Design review of a nanobody against a Marinobacter antitoxin domain

The starting design was a 126-residue nanobody (VHH) modelled with all three CDR loops against a largely helical site on the Marinobacter antitoxin Xre/MbcA/ParS-like toxin-binding domain-containing protein. Structures and outcomes alike were computed, and nothing was measured in an assay. Numbering runs sequentially along each chain.

Target: MSGQTRSLEEEQAAARKAVIEAFDGDAELAESWLNQPIKAIGNEKPIDLMNSLERIRILRGLIKKLEQRL

Starting binder: QVQLQESGGGLVAAGGSLRLSCAASGNISLLYVMGWYRQAPGKERELVASISIVGRTNYADSVKGRFTISRDNAKNTVYLAMASLKPEDTAVYYCAADDNQLTLNPYVRESEYDYWGQGTQVTVSS

Predicted complex (target, then binder):
């Protein structure tokens, strides 16, 4: 898997940056969100989605939803 | 499990000002959007203003330039500063909050707010 595959650590760092950017650079608010259970996904914390590359894709979907308008 | 309590309502002369407050208490998760709705006698409840946790705001056209919504995230409190009040602003004002729509924008439909206060009366005399 040349050139296109990131390690878990790289994907975790990218996801954390994306959360901070979604919260307009407010790192404290972003960290609070990462540690808040989300009812829609069975009260799992977003930070707990960082334990695998596949689950980080779920987290990216949540970040995208945070940024959407209804 | 989250309770919203409005305060600051009352009777005021036309052209006057009031500031409403709404404090959230209980087992509070992040409140992504907080807002103010109002209902005048015989009318449907309508949005006045809303504010997201990152400070983005939305206002009804009828209050733009006269009302200002703000929030203090540390206190889980939302405010509505109302100026240049008119008799048509007379209504019960309700605080609402969302902890489940996963949004940083203030555009939440009325049916999607999870928590509602009991309301505070604002009466503007002519």
């Amino acid at each position: 898997m040349s050139g296109q595959t990131r390690s878990l650590e790289e994907e975790q760092a990218a996801a954390r940056k994306a959360v901070i950017e979604a919260f307009d650079g407010d790192a404290e608010l972003a960290e609070s969100w990462l540690n808040q259970p989300i009812k829609a996904i069975g009260n799992e914390k977003p930070i707990d989605l960082m334990n695998s590359l596949e689950r980080i894709r779920i987290l990216r979907g949540l970040i995208k939803k945070l940024e959407q308008r209804l | 499990q989250v309770q919203l309590q409005e305060s600051g309502g009352g009777l005021v002369a036309a052209g006057g000002s009031l500031r409403l407050s709404c404090a959230a208490s209980g087992n509070i998760s992040l409140l992504y959007v907080m807002g103010w709705y109002r209902q005048a006698p015989g009318k449907e409840r309508e949005l006045v203003a809303s504010i997201s946790i990152v400070g983005r705001t939305n206002y009804a056209d009828s209050v733009k330039g006269r009302f200002t919504i703000s929030r203090d995230n540390a206190k889980n409190t939302v405010y509505l500063a109302m100026a240049s009040l008119k008799p048509e602003d007379t209504a019960v004002y309700y605080c609402a909050a969302d902890d489940n729509q996963l949004t940083l924008n203030p555009y939440v439909r009325e049916s999607e707010y999870d928590y509602w206060g009991q309301g505070t009366q604002v009466t503007v005399s002519s």

The binder's CDR1 lay against target Trp33 and Gln36, and its CDR2 against target Phe23, Asp24 and Leu29. CDR3 reached target Lys39 and followed the stretch from Lys65 to Arg69. Each variant changed the binder and was compared with the best design so far.

The first variant was Leu30→Trp in CDR1, where leucine rested on target Trp33 and Gln36. In silico, it looked like a downgrade. The tryptophan lay on target Leu29 and Ser32 instead, and binder Tyr32 lost its hydrogen bond to target Trp33, suggesting that the larger ring disturbed its neighbour.

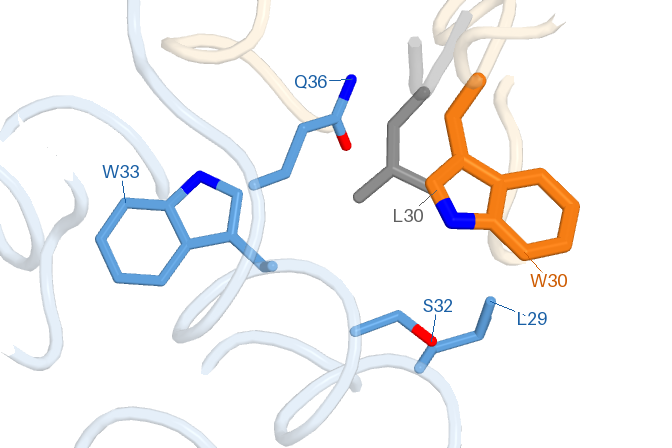
Leu30→Trp, with the old side chain gray, the new one orange, and target Leu29, Ser32, Trp33 and Gln36 blue. Throughout, dashed lines are the polar contacts of just the one model drawn; a bond that most other predictions lack is treated as absent in the text.

Asn105→Ser shortened a CDR3 residue that hydrogen-bonded to the backbone of target Glu67 and Gln68. With it applied, predicted binding went down. Serine only grazed target residues 68 to 70, probably being too short to make the same bonds.

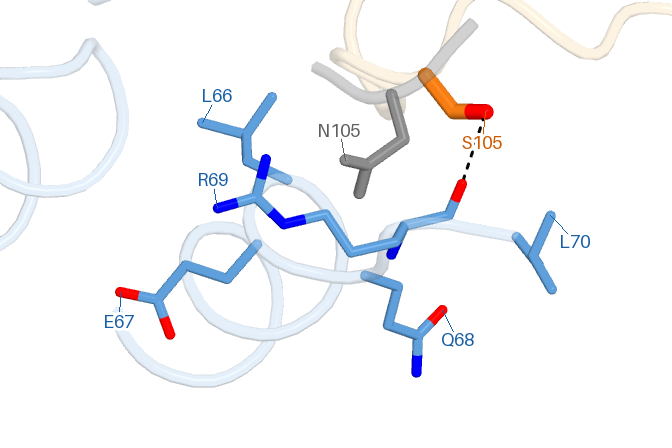
Asn105→Ser beside target Glu67, Gln68 and Arg69.

Asp99→Ala removed a CDR3 salt bridge with target Lys39. The computed outcome was a more stable complex, and the change was carried forward. Alanine made no lasting target contact, so the contacts did not explain the gain, though exposed salt bridges often contribute little.

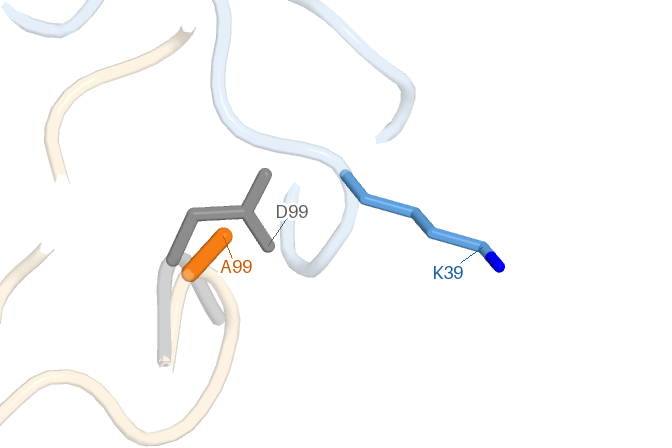
Asp99→Ala beside target Lys39.

Leu30→Ser and Tyr32→Glu came together. The leucine touched target Trp33 and Gln36, while the tyrosine hydrogen-bonded to target Trp33 and packed against it and Leu66. The pair greatly worsened predicted binding, and the binder could not be placed reliably. Losing nonpolar surface was a plausible cause, but neither change could be singled out.

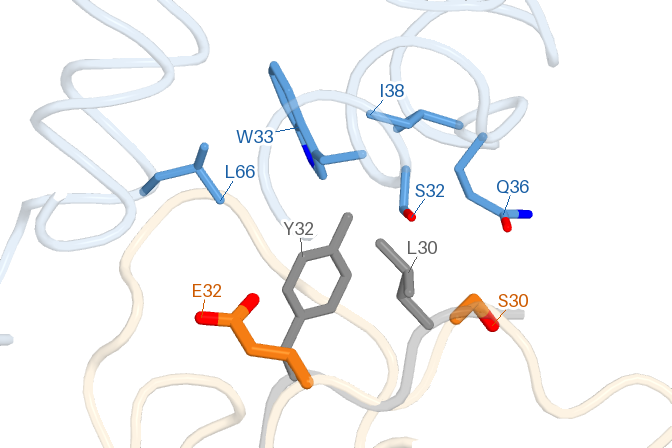
Leu30→Ser and Tyr32→Glu laid onto the earlier pose, near target Trp33, Gln36 and Leu66.

Leu104→Trp enlarged a CDR3 residue that sat against target Ala22, Phe23 and Leu66 and shared a backbone hydrogen bond with Leu66. The predicted verdict was an impaired binder. The pose shifted and the tryptophan lay on target Lys65, suggesting that it did not fit the leucine's space.

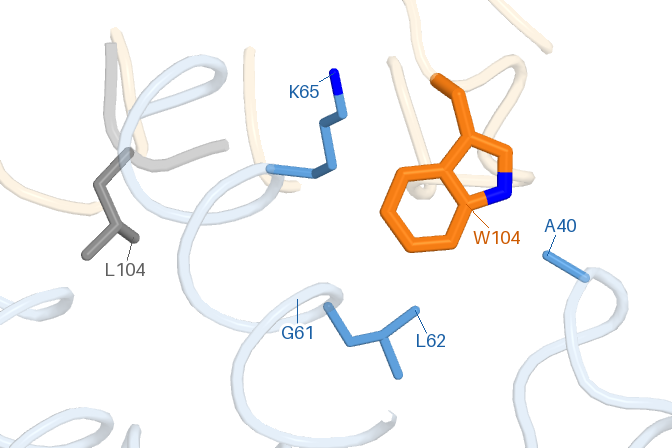
Leu104→Trp near target Ala40, Leu62 and Lys65, with the old binder laid onto the new pose.

The next variant combined Leu30→Ser and Asn105→Ser. The leucine rested on target Trp33 and Gln36, and the asparagine now hydrogen-bonded to target Arg69 and the Gln68 backbone. Introducing both sharply lowered predicted affinity. Binder Ser30 made a backbone hydrogen bond with target Pro37, and Ser105 only brushed target Arg69 and Leu70. Either shortening could have contributed.

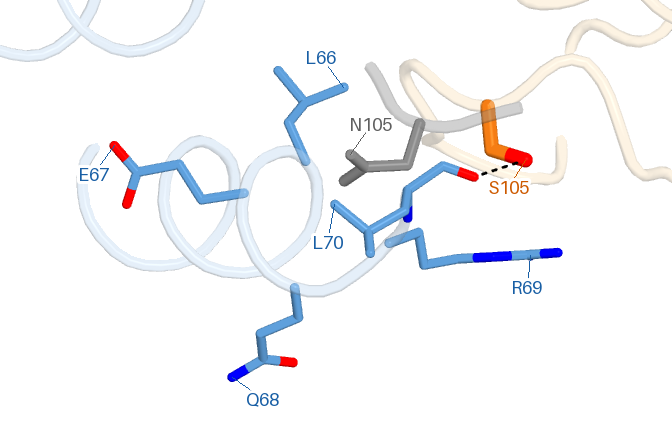
Asn105→Ser, one of the paired changes, beside target Gln68, Arg69 and Leu70.

Val54→Ile lengthened a CDR2 side chain lying on target Phe23. In the model it looked like an upgrade, and it joined Ala99 in the best design so far. Isoleucine kept the same partner, perhaps covering the aromatic ring more fully, although binder Asn105 stopped packing against target Arg69.

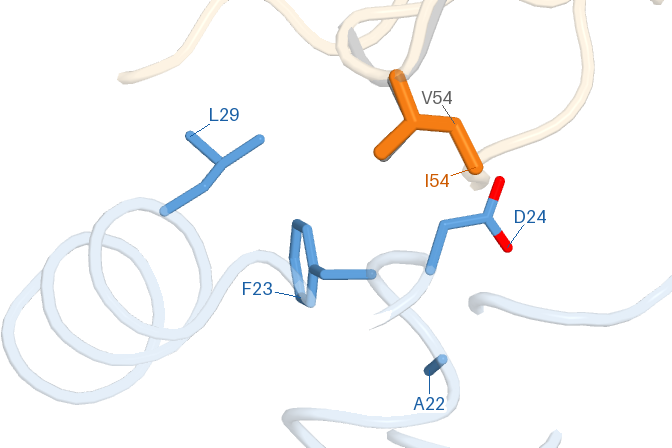
Val54→Ile near target Ala22, Phe23, Asp24 and Leu29.

Asn105→Ser was tried on this background, where asparagine bonded to the backbone of target Glu67 and Gln68. Predicted binding fell steeply. Serine touched target Arg69 and bonded to its backbone, which apparently did not replace the original bonds.

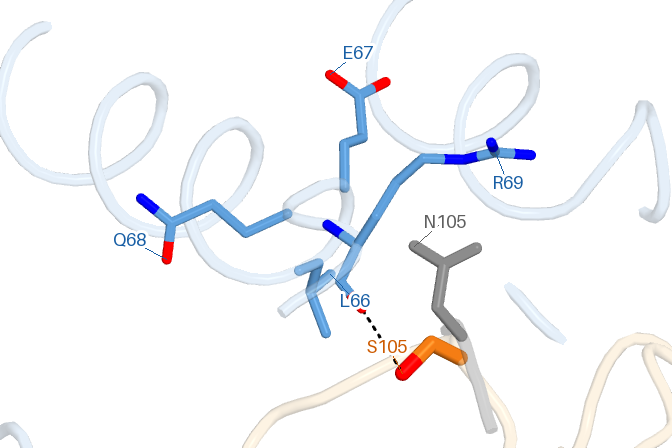
Asn105→Ser beside target Leu66, Glu67, Gln68 and Arg69.

Thr103→Gln altered a CDR3 residue then only lightly touching target Lys65, Leu66 and Gln68. The modelled complex was strongly destabilized. Glutamine still skimmed target Lys65 and Leu66, so the contacts offered little explanation. The branched threonine may have helped shape the loop.

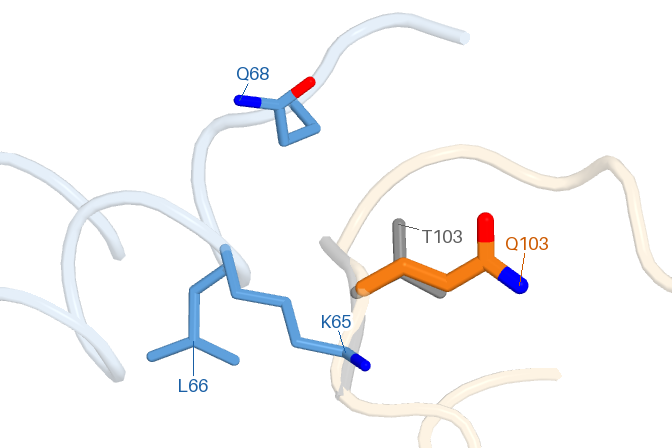
Thr103→Gln near target Lys65, Leu66 and Gln68.

Tyr32→Lys and Ile54→Pro replaced the tyrosine against target Trp33 and Leu66 and the isoleucine on target Phe23. Together they made expected binding far worse, leaving no trustworthy pose. A charge beside nonpolar residues or a proline constraining CDR2 could have been responsible.

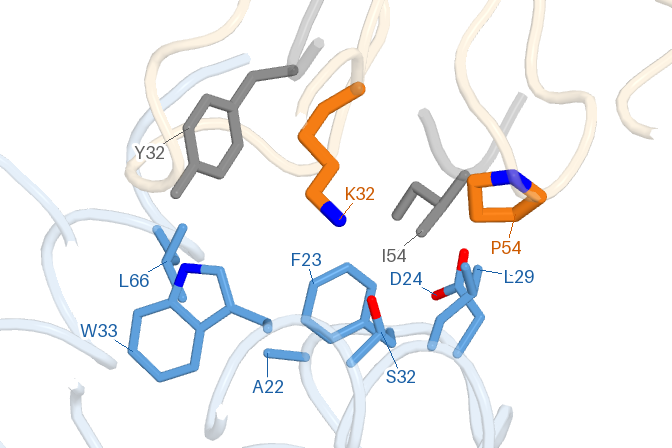
Tyr32→Lys and Ile54→Pro with target Phe23, Trp33 and Leu66.

Leu30→Trp was then paired with Val108→Leu in CDR3. Leu30 lay on target Ser32 and Trp33 and made a backbone hydrogen bond to Gln36, while Val108 hardly reached target Leu70. The computed verdict was an improved binder, and both changes were kept. The tryptophan spread across target Phe23, Leu29, Ser32, Trp33 and Gln36, and the new leucine met target Arg69. Binder Gln101, Leu102 and Thr103 gained hydrogen bonds to target Arg69, Leu66 and Gln68, respectively. Since tryptophan alone had fared worse in the starting design, its value probably depended on the other changes.

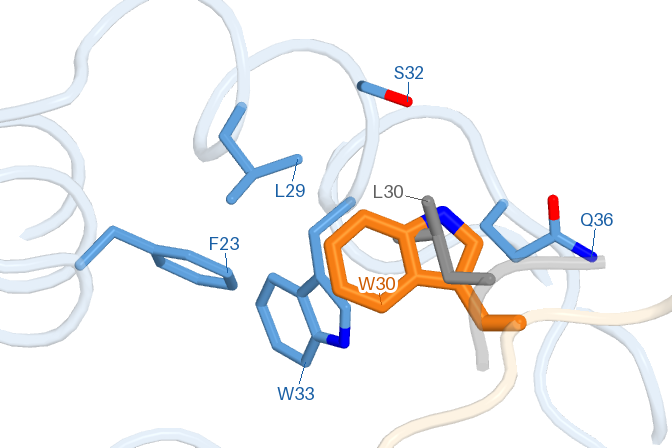
Leu30→Trp, one of the paired changes, with target Phe23, Leu29, Ser32, Trp33 and Gln36.

Ile53→Leu and Asn100→Arg changed residues that just grazed target Leu29 and Lys39, respectively. Introducing them left predicted affinity about the same, and they were not kept. The leucine brushed target Phe23 and Leu29, and the arginine found no steady partner. Both positions seemed peripheral, with gains and losses elsewhere perhaps cancelling.

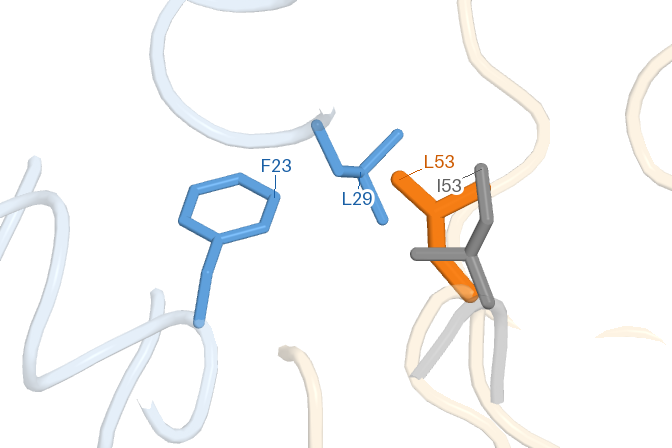
Ile53→Leu, one of the paired changes, near target Phe23 and Leu29.

Leu102→Glu put a charge in CDR3 where leucine packed against target Ile38 and Lys65 and shared a backbone hydrogen bond with Leu66. Checked computationally, it looked like a downgrade. Glutamate formed a salt bridge with target Lys65, which apparently did not repay the loss of the leucine's packing and backbone bond.

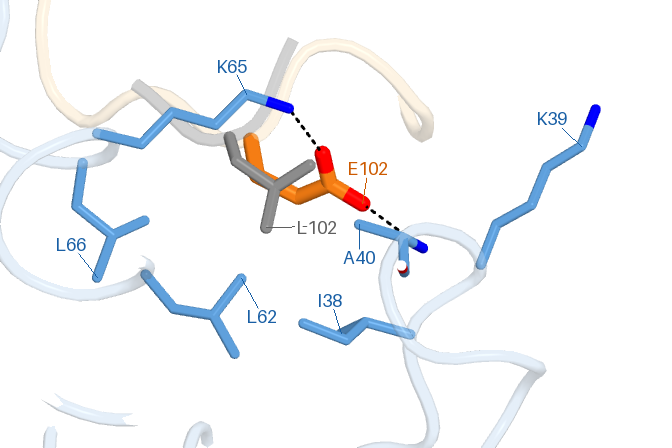
Leu102→Glu among target Ile38, Lys65 and Leu66.

Tyr32→Asn and Leu108→Gly shrank the tyrosine against target Trp33 and Leu66 and the leucine on target Arg69. With both applied, predicted binding dropped heavily. Neither replacement held a target contact, and binder Gln101 traded target Arg69 for Trp33, Pro37 and Ile38. Lost packing at either site could have caused the fall.

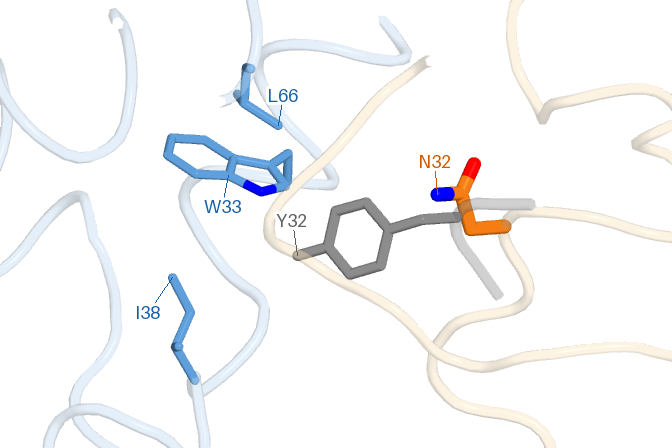
Tyr32→Asn, one of the paired changes, near target Trp33, Ile38 and Leu66.

Trp30→Ile replaced the ring spanning target Phe23, Leu29, Ser32, Trp33 and Gln36. The computed complex became much less stable. Isoleucine reached only target Trp33 and Gln36, and the hydrogen bonds from binder residues 101 to 103 disappeared. In this background, the broad ring seemed to help seat CDR3 as well.

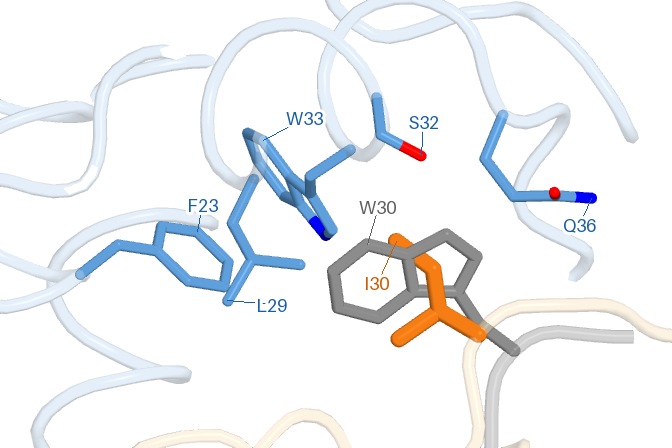
Trp30→Ile with target Phe23, Leu29, Ser32, Trp33 and Gln36.

Asn105→Pro removed the amide that bonded to the backbone of target Glu67 and Gln68 while resting on Arg69. This greatly worsened modelled binding. The pose moved, and proline made no lasting target contact. It cannot donate hydrogen bonds and may also have distorted the loop.

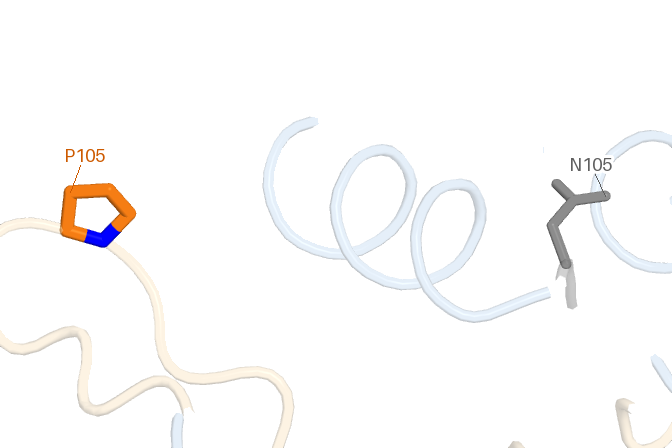
Asn105→Pro, with the old binder laid onto the new pose.

Leu104→Trp was tried again, with the leucine still against target Ala22, Phe23 and Leu66 and backbone-bonded to Leu66. The predicted verdict was a severely impaired binder. No reliable pose emerged, again consistent with too little room for tryptophan.

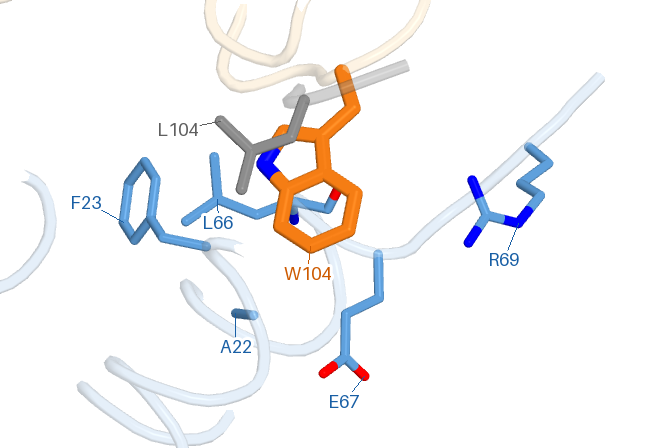
Leu104→Trp with target Ala22, Phe23 and Leu66.

The best design overall carried Leu30→Trp, Val54→Ile, Asp99→Ala and Val108→Leu. It was predicted to bind far better than the start, with a confidently modelled interface.

Final binder: QVQLQESGGGLVAAGGSLRLSCAASGNISWLYVMGWYRQAPGKERELVASISIIGRTNYADSVKGRFTISRDNAKNTVYLAMASLKPEDTAVYYCAADANQLTLNPYLRESEYDYWGQGTQVTVSS

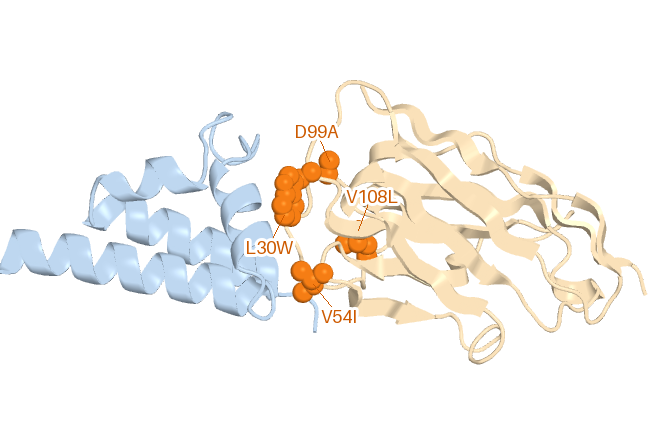
The final complex, with the target pale blue, the binder pale orange, and side chains that differ from the start as orange spheres.

Against this target, the predictions favored close-fitting cover of the nonpolar surface around Phe23, Trp33, Ile38 and Leu66. In the binder, that meant isoleucine at 54, leucine at 102 and 104, and tryptophan at 30 when accompanied by the other retained changes. Tyrosine at 32 also looked worth keeping, although it was only replaced in pairs.

Along target residues 66 to 69, the predictions favored backbone hydrogen bonds, with asparagine at binder position 105 and threonine at 103. Target Arg69 met binder Gln101 and Leu108 and formed a salt bridge with Glu112, while target Asp24 paired with binder Arg56. Neither bridge was tested, and alanine was preferred to the salt-bridging aspartate at binder position 99. The predictions argued against tryptophan at binder position 104, glutamate at 102, glutamine at 103, serine or proline at 105, and shrinking an established Trp30 to isoleucine.